Designing an antibody Fv against a bacterial Rieske domain-containing protein

The target, a Rieske domain-containing protein from bacteria: MSAFVKAARVAELAPGTMKQVAIGPRRVLLANVGGQFFAVDDTCTHEDASLSRGVLRGEWVKCPLHGSRFNVRTGEVVEDPASETLATYPVRIEGDEVWIGTPS

The starting Fv, with heavy chain (HC) and light chain (LC) each numbered sequentially: VH: EVQLVQSGAEVKKPGESLKISCKGSGYSVTSSLIGWVRQMPGKGLEWMGIISLSDSYTRYSPSFQGQVTISADKSISTAYLQWSSLKASDTAMYYCARQGDEDNYGYNLAYWGQGTLVTVSS VL: QSVLTQPPSVSGAPGQRVTISCTGSSSNIGAGNIVHWYQQLPGTAPKLLIYGNNNRPSGVPDRFSGSKSGTSASLAITGLQSEDEADYYCQSYDGSSSSGVFGGGTKLTVL

The predicted pose of the binder on its target:
């Protein structure tokens, strides 16, 4: 069961933008894709770079270090050199807040 | 269960100030995202701006930036729309609306107040 | 003219299908921004009809559906009923103005 925690305000994250949020010891990338929110691990699976420092284009985030691309909805690798998927986290909207679920 | 109740109709003269209210109930209204929408007589809907009640963060449409003030008092779950000096062209219906709690989608205006008719004439 | 362009009116007979278009640009719908739809019955506040391009809130019948492609969105209404006579508005986010925007609205007449 996931435990949901408040991660951000809806209004602070415009469509087409992303940010890193801390959920306990985890660093999570929260993305607003055209008004729909997704959450994945912030650490690139190729090398330990912060994906939130990269570029968000549509559903894809590009790692700033070696250019791996991931789909933020599914965590899937869409462009090498990364070969491992990102963990994904459920996201729920409650009022003006964005809540992220983590594995219990 | 979510309800938004707006203050009553207003008849004002040009140059007067006005503050209208939108009070929420039925759910945790201190975390609400409230939008204000203008509808001039016989016209369509116009997005004016939004406010996050939890921290009073606001965003205005460029057409309304500097023309109105959006504010809130989260202790009474209320958002406000305010003019310092009304014009005849401010005559319109004003709606407040709350973002819904549907999945991971934002910016949908799921709950609407009944509207406040503001009439500005000499 | 509004940032999102809708036809001013559409009409259909009971039982027919109609569509209402919402045409934007690369700064809004074309940037991948989602579209919400609202119904406004005469003399009433608007009501959320479709959110997130094609999702129906509880209580909205499945004869209402939405779609989005390119720079445009569409609301489809099948099995038209007299109570569907209303104004319909699309809404999206416009990046060039950093603002929500509504379409100009479409009056649906049921013949």
């Amino acid at each position: 069961m996931s435990a949901f925690v408040k991660a951000a305000r809806v209004a602070e994250l415009a469509p087409g933008t992303m940010k890193q949020v801390a959920i306990g010891p985890r660093r999570v990338l929260l993305a607003n894709v055209g008004g729909q929110f997704f959450a994945v691990d912030d650490t690139c699976t190729h090398e330990d770079a912060s994906l939130s420092r990269g570029v968000l284009r549509g559903e894809w985030v590009k790692c700033p270090l070696h250019g791996s691309r991931f789909n933020v909805r599914t965590g899937e690798v869409v462009e090498d050199p990364a070969s491992e998927t990102l963990a994904t986290y459920p996201v729920r909207i409650e009022g003006d807040e964005v809540w992220i679920g983590t594995p219990s | 269960e979510v309800q938004l109740v707006q203050s009553g109709a207003e008849v004002k003269k040009p140059g007067e100030s006005l503050k209208i209210s939108c009070k929420g109930s039925g759910y945790s209204v201190t975390s609400s995202l409230i939008g204000w929408v203008r509808q001039m007589p016989g016209k369509g809907l116009e997005w004016m701006g939004i406010i996050s009640l939890s921290d009073s963060y606001t965003r205005y449409s460029p057409s309304f930036q500097g023309q109105v003030t959006i504010s809130a008092d989260k202790s009474i779950s209320t958002a406000y729309l305010q003019w310092s000096s009304l014009k005849a062209s401010d005559t319109a219906m004003y709606y407040c609306a709350r973002q819904g709690d549907e999945d991971n989608y934002g910016y949908n205006l799921a709950y609407w107040g009944q509207g406040t008719l503001v009439t500005v004439s000499s | 003219q509004s940032v999102l362009t809708q036809p001013p009116s559409v009409s259909g007979a009971p039982g027919q299908r109609v569509t209402i278009s919402c045409t934007g640009s690369s700064s809004n719908i074309g940037a991948g921004n989602i579209v919400h739809w609202y119904q406004q019955l005469p003399g009433t506040a608007p009501k959320l009809l479709i959110y997130g391009n094609n999702n129906r809130p509880s209580g909205v019948p499945d004869r209402f559906s939405g779609s989005k492609s390119g720079t445009s969105a569409s609301l489809a209404i099948t099995g038209l009923q007299s109570e569907d006579e209303a104004d319909y508005y699309c809404q999206s986010y416009d990046g060039s103005s950093s603002s929500g925007v509504f379409g100009g609205g479409t009056k649906l007449t049921v013949l």

All structures and outcomes here come from computed predictions, and none has been confirmed by experiment.

Problem: In round 1, what does HC Y107D + LC N33V do to the starting design?

Solution: Predicted affinity decreases sharply, and the start is kept. HC Y107, in CDR-H3, lies against target V10 and P15 and hydrogen-bonds to the backbone of V10 and L13, while LC N33 touches target G34. The variant cannot be placed reliably. A short, charged aspartate probably suits this nonpolar patch poorly, though either swap could be responsible.

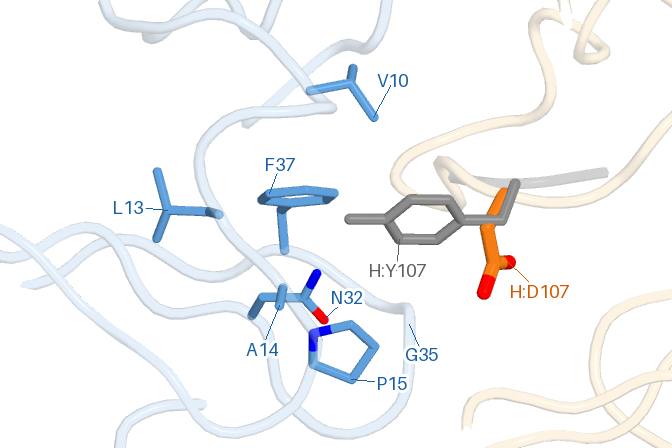
HC Y107D near target V10, L13 and P15, with the old side chain gray, the new one orange and target residues blue. Throughout, dashed lines are the polar contacts of just the one model drawn; the text follows the consensus of the predictions, so the two can differ.

Problem: How does HC D103I + HC G106I + LC N33D + LC I34L fare in round 2?

Solution: It is far inferior by the score and is dropped. HC D103, HC G106 and LC I34 pair backbone to backbone with target I93, G35 and G34 respectively, and LC N33 also meets target G34. No dependable complex emerges afterward. Isoleucine may crowd the close approach that glycine allows.

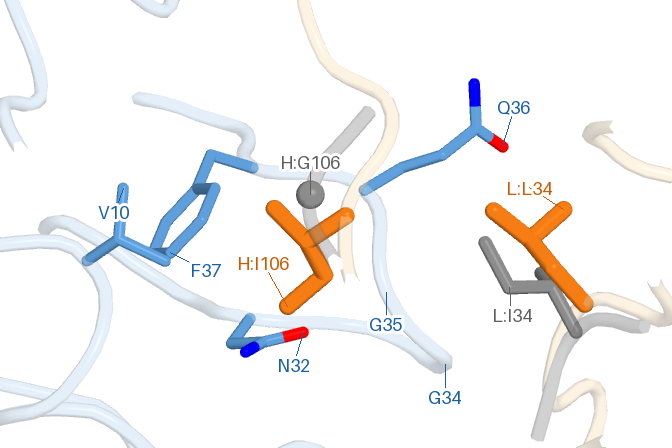
LC I34L and HC G106I beside target G34, G35 and Q36.

Problem: Round 3 brings HC L53F + HC Y57F + HC D101M + LC Y93R. What follows?

Solution: The variant is predicted to bind much worse, so the start stands. The original residues meet target D96, A11, G95 and P15 respectively, but their replacements have no trustworthy placement. Methionine cannot reproduce aspartate's hydrogen bonding, and arginine puts charge by a nonpolar proline. Either might contribute.

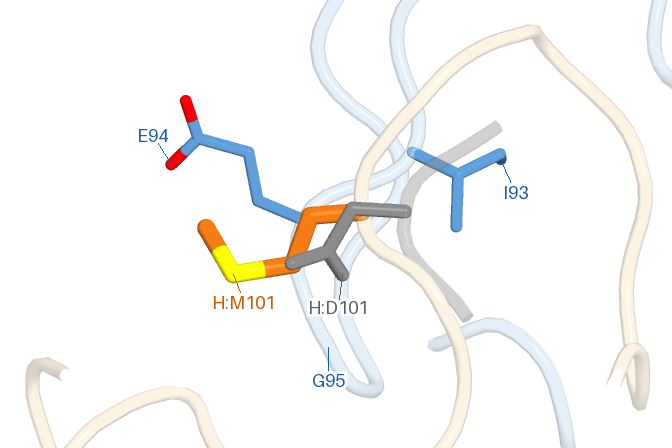
HC D101M with target I93, E94 and G95.

Problem: What about LC Y93L alone, in round 4?

Solution: Predicted affinity increases, making this the best design so far. Tyrosine at this CDR-L3 position rests on target P15, whereas leucine reaches both P15 and G34. A compact nonpolar side chain seems to fit between these two target loops. The gain comes even though HC S54 loses its hydrogen bond to target R9 and LC I34 its packing against target G34.

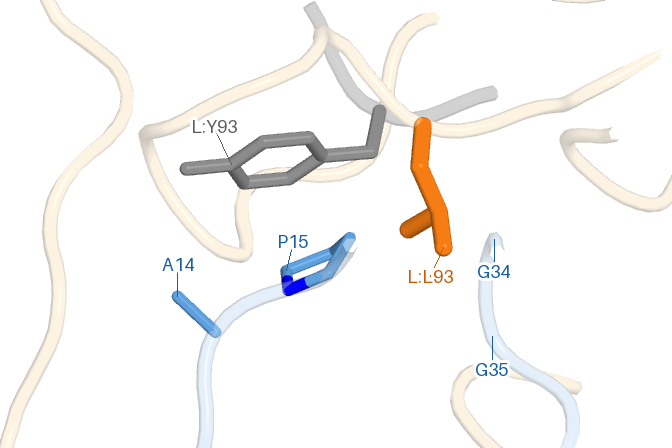
LC Y93L among target A14, P15, G34 and G35.

Problem: With LC L93 carried forward, how does HC S31N + HC D101F + HC N104M + HC Y105D do in round 5?

Solution: These swaps are expected to hurt greatly and are discarded. Beforehand, HC S31 and D101 bond to the backbone of target D96 and G95. HC N104 and Y105 both hydrogen-bond to target Q36, and the asparagine also holds the target F37 backbone. The new arrangement is uncertain, but methionine lacks the amide that probably supports this network.

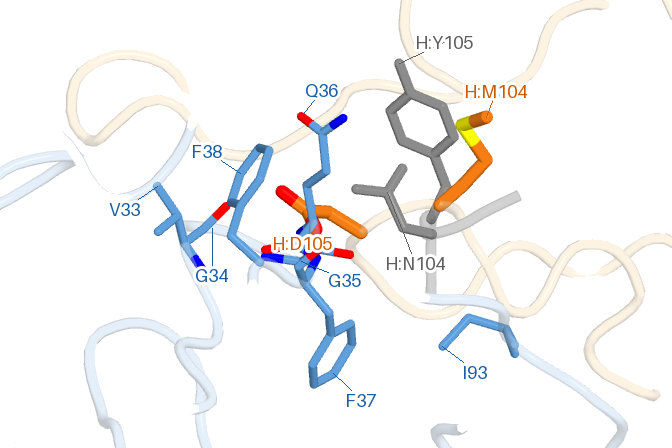
HC N104M and HC Y105D, overlaid on the earlier pose, near target Q36 and F37.

Problem: Where does HC S32T + HC D55N + HC R59S + HC Y107N lead in round 6?

Solution: To much weaker predicted binding, so nothing is kept. HC S32 only grazes the target, but HC D55 forms a salt bridge with target R9, HC R59 bonds to the target A11 backbone, and HC Y107 covers target V10 and G35. Removing two charges and a ring together may explain why no convincing complex is found.

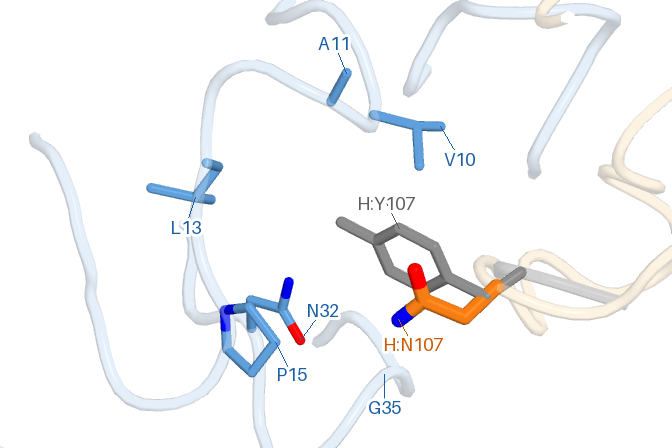
HC Y107N, overlaid on the earlier pose, near target V10, P15 and G35.

Problem: Does HC D101F + LC I34Q help or hurt in round 7?

Solution: The pair is expected to hurt badly and is set aside. HC F101 gives up aspartate's hydrogen bond to the target G95 backbone and merely brushes target I93. LC Q34 retains the backbone bond to target G34, but its packing shifts from target G35 to Q36. Both the lost bond and the shift are plausible costs.

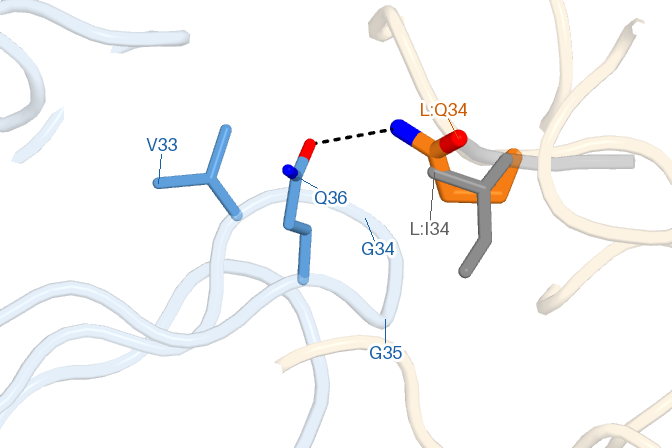
LC I34Q alongside target G34, G35 and Q36.

Problem: What comes of HC L33Y + HC Y57K + HC Y105Q + LC S98I in round 8?

Solution: Predicted affinity decreases steeply, and the set is rejected. HC L33 had nestled against target V10 and D96, HC Y57 against target A11 and E12, and HC Y105 against target Q36, with LC S98 at the fringe. The variant's position is unresolved. Losing two aromatic faces while enlarging a packed leucine could spoil the fit.

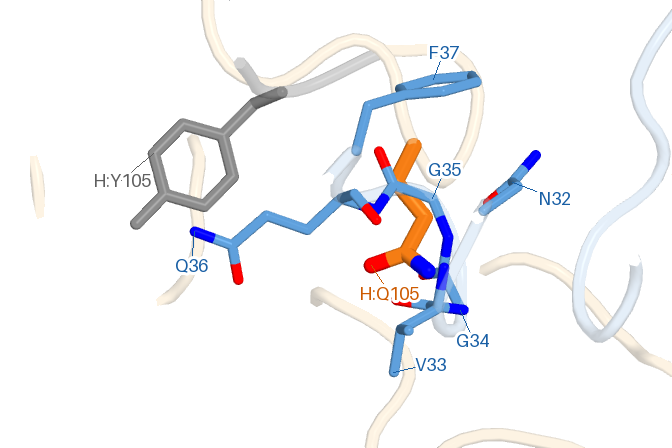
HC Y105Q, overlaid on the earlier pose, by target G35, Q36 and F37.

Problem: Round 9 tries LC L93W alone. How does it compare?

Solution: It is inferior by the score, so leucine stays. Tryptophan keeps target P15 but loses target G34. Elsewhere, HC S52 and Y107 gain hydrogen bonds to target D96 and L13, while HC R59 loses its bond to target A11 and HC Y107 leaves target G35. In these surroundings, the larger ring appears to shift its neighbors at a net cost.

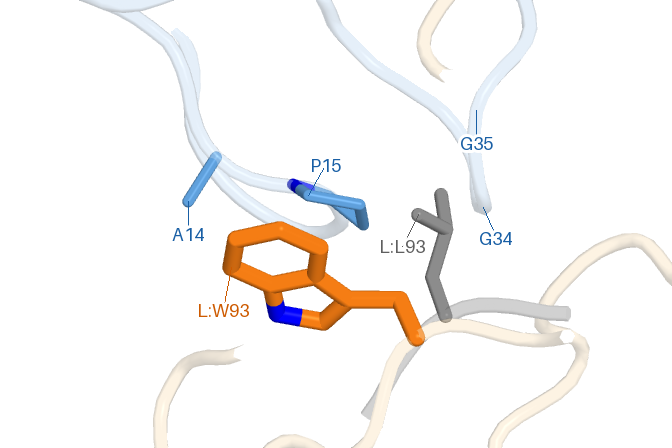
LC L93W with target A14, P15 and G34.

Problem: What is the effect of HC L53R, in CDR-H2, in round 10?

Solution: The design is predicted to bind more weakly, and leucine is retained. Both residues bond to target D96 through their backbone. HC S52 and S54 gain hydrogen bonds to target D96 and R9, while HC Y57 loses touch with target E12. These contacts do not clearly explain the decline.

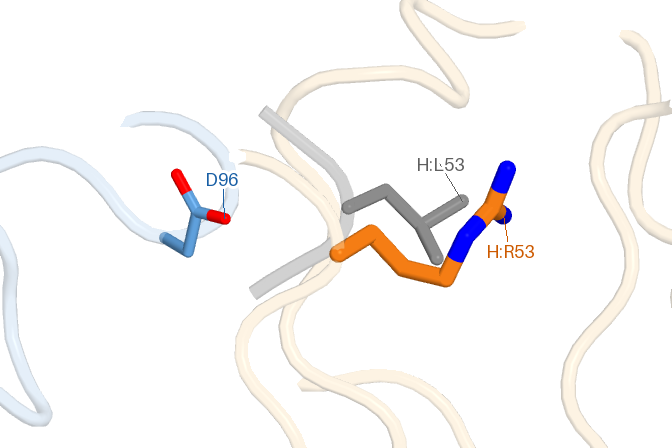
HC L53R next to target D96.

Problem: In round 11, what happens with LC I34L, in CDR-L1, on its own?

Solution: Predicted binding is far worse, and isoleucine remains. Leucine preserves the contacts with target G34 and G35 and adds target Q36. Meanwhile HC N104 loses its hydrogen bond to target Q36 and its backbone pairing with target F37. Moving one methyl branch apparently disturbs the neighboring CDR-H3, so an added contact need not be a gain.

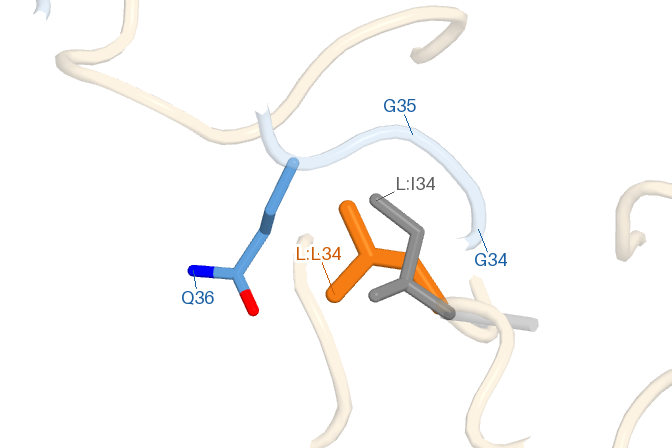
LC I34L beside target G34, G35 and Q36.

Problem: How does the single swap HC Y107T perform in round 12?

Solution: It is greatly inferior by the score and goes no further. Tyrosine spans target V10 and G35 and bonds to the V10 backbone, whereas the threonine variant finds no reliable placement. This isolates HC 107 as important, probably because a short side chain cannot reach across the patch.

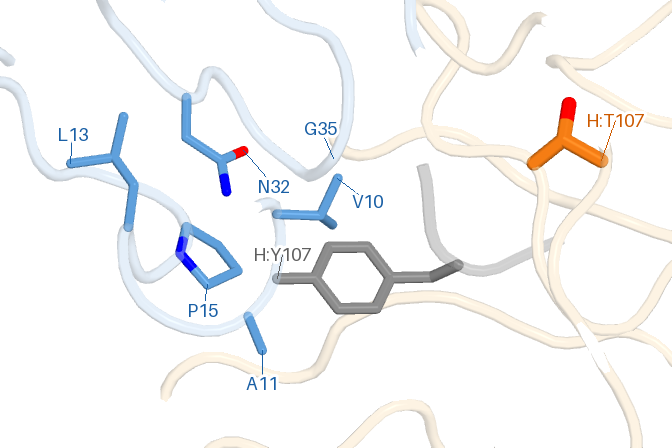
HC Y107T, overlaid on the earlier pose, near target V10, A11 and G35.

Problem: What should we expect from HC S31R + LC G95W in round 13?

Solution: A large decrease in predicted affinity, so neither is adopted. HC S31 pairs with the backbone of target D96, and LC G95 skims target P15. How the variant would sit is unclear. Both swaps put bulk where there may be little room.

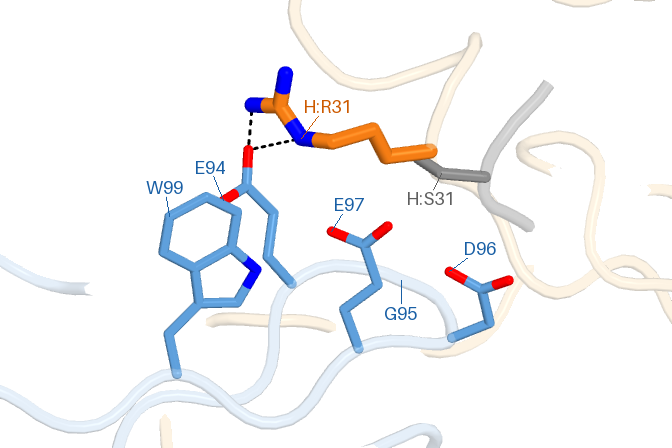
HC S31R near target E94, D96 and E97.

Problem: Round 14 combines HC Q99R + HC E102D + HC Y107W + LC L93W. What is the result?

Solution: The combination is predicted to bind more tightly and becomes the best design so far. HC W107 lies across target V10, A11 and A14, where tyrosine covered V10 and G35. LC W93 trades target G34 for A14 while keeping P15. HC R99 exchanges a bond to the target G95 backbone for packing against target I93, and HC D102 loses glutamate's faint contact there. HC D103 and N104 also give up some hydrogen bonds.

The two tryptophans may jointly cover the nonpolar patch around target A14. Since LC L93W alone was predicted to hurt, its effect may depend on its partners, but no single swap can take the credit.

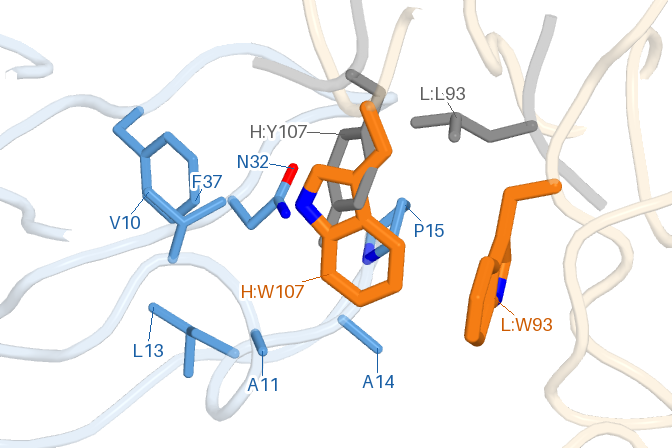
HC Y107W and LC L93W with target V10, A11, A14 and P15.

Problem: With those four swaps in place, what does HC S32E + HC S54Y do in round 15?

Solution: It is expected to hurt severely and is left behind. HC S54 hydrogen-bonds to target D96 through both backbone and side chain, and HC S32 lightly touches the same aspartate. The variant yields no credible complex. Glutamate could repel target D96, and tyrosine is probably too long to copy serine's bond.

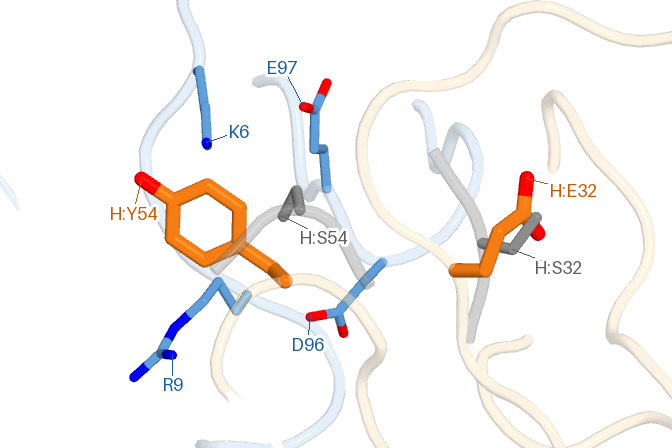
HC S54Y and HC S32E around target R9, D96 and E97.

Problem: And HC S32M + HC S54N + HC Y57F + LC N33G, in round 16?

Solution: This variant is predicted to bind far more weakly and is not kept. The swaps alter both serines near target D96, remove the hydroxyl from the ring lying on target R9, A11 and E12, and strip a side chain beside target G34. The resulting geometry is uncertain. Another setback involving HC S32 and S54 suggests that small residues suit this spot, without proving it.

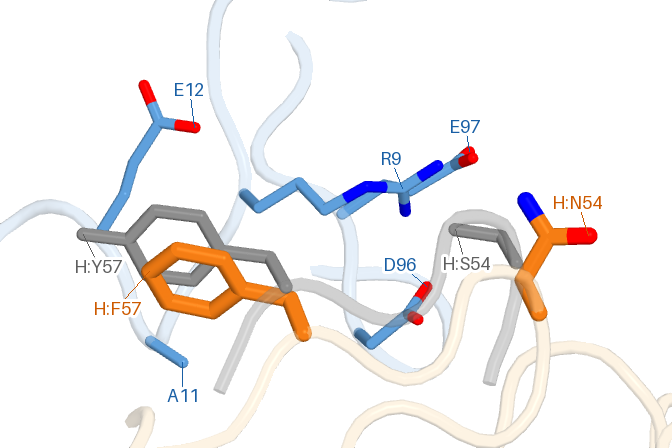
HC Y57F and HC S54N near target R9, A11, E12 and D96.

Problem: How does HC W107Y + LC I34V turn out in round 17?

Solution: It is far inferior by the score, so tryptophan and isoleucine stay. HC Y107 bonds to the target V10 backbone and touches target P15 instead of A14. LC V34 holds target G34 but no longer reaches G35 or Q36. Reduced coverage at either site could account for the loss.

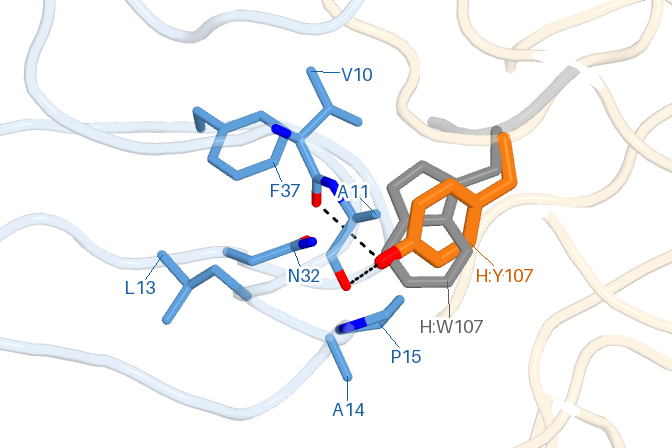
HC W107Y among target V10, A11, A14 and P15.

Problem: What does HC L53I + LC G100S bring in round 18?

Solution: The pair is superior by the score, and both swaps are kept. HC I53 makes the same backbone bond to target D96 as leucine, and LC 100 has no lasting target contact before or after. HC W107 loses packing against target V10, as does LC I34 against target Q36. The contacts leave this gain unexplained.

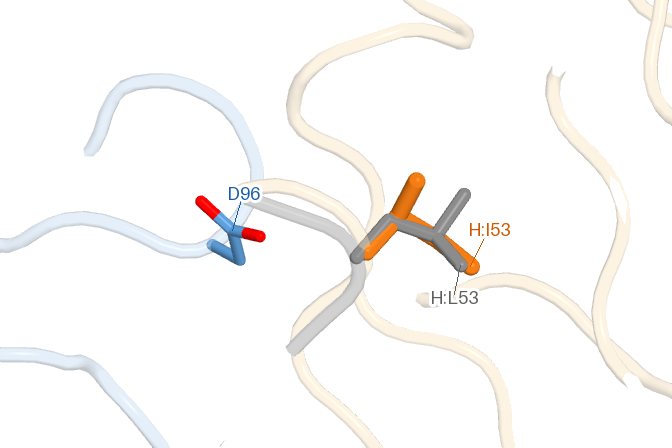
HC L53I next to target D96.

The round 18 design is the best overall. It carries HC L53I + HC Q99R + HC E102D + HC Y107W + LC Y93W + LC G100S, has a confidently modelled interface, and is predicted to bind far better than the start.

Its sequence: VH: EVQLVQSGAEVKKPGESLKISCKGSGYSVTSSLIGWVRQMPGKGLEWMGIISISDSYTRYSPSFQGQVTISADKSISTAYLQWSSLKASDTAMYYCARRGDDDNYGWNLAYWGQGTLVTVSS VL: QSVLTQPPSVSGAPGQRVTISCTGSSSNIGAGNIVHWYQQLPGTAPKLLIYGNNNRPSGVPDRFSGSKSGTSASLAITGLQSEDEADYYCQSWDGSSSSSVFGGGTKLTVL

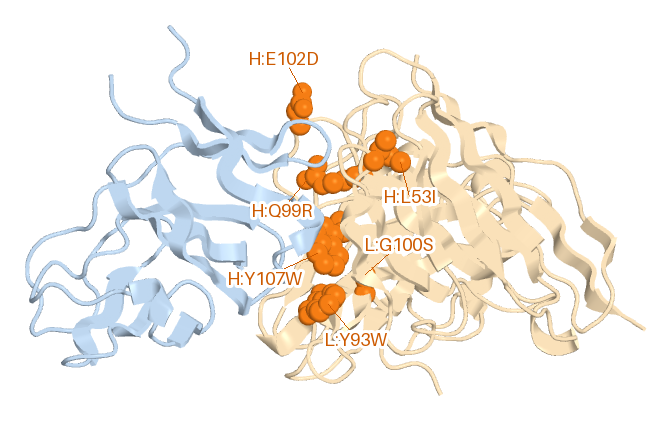
The whole final complex, with the target pale blue, the binder pale orange and side chains that differ from the start as orange spheres.

What, then, does this target want? Over target V10, A11, A14 and P15, the predictions favor broad nonpolar surfaces: a large aromatic at HC 107, with leucine retained at HC 33. At LC 93, leucine is preferred in the starting surroundings, while the best design pairs tryptophan there with HC W107.

Along target G34 to F37, they favor a close backbone fit, provided by HC G106 and LC I34, with the amide of HC N104 and the ring of HC Y105 alongside. Around target D96, they favor backbone bonds from HC 31, 53 and 54 and the small hydroxyl side chain of HC S54. Near target R9, A11 and E12, the best design keeps an acid at HC 55, tyrosine at HC 57 and arginine at HC 59.

The clearest things to avoid, each predicted to hurt alone, are threonine at HC 107, leucine at LC 34 and arginine at HC 53. Combined swaps also argue, less directly, against other short polar residues at HC 107, other replacements for LC I34, and added bulk or negative charge beside target D96.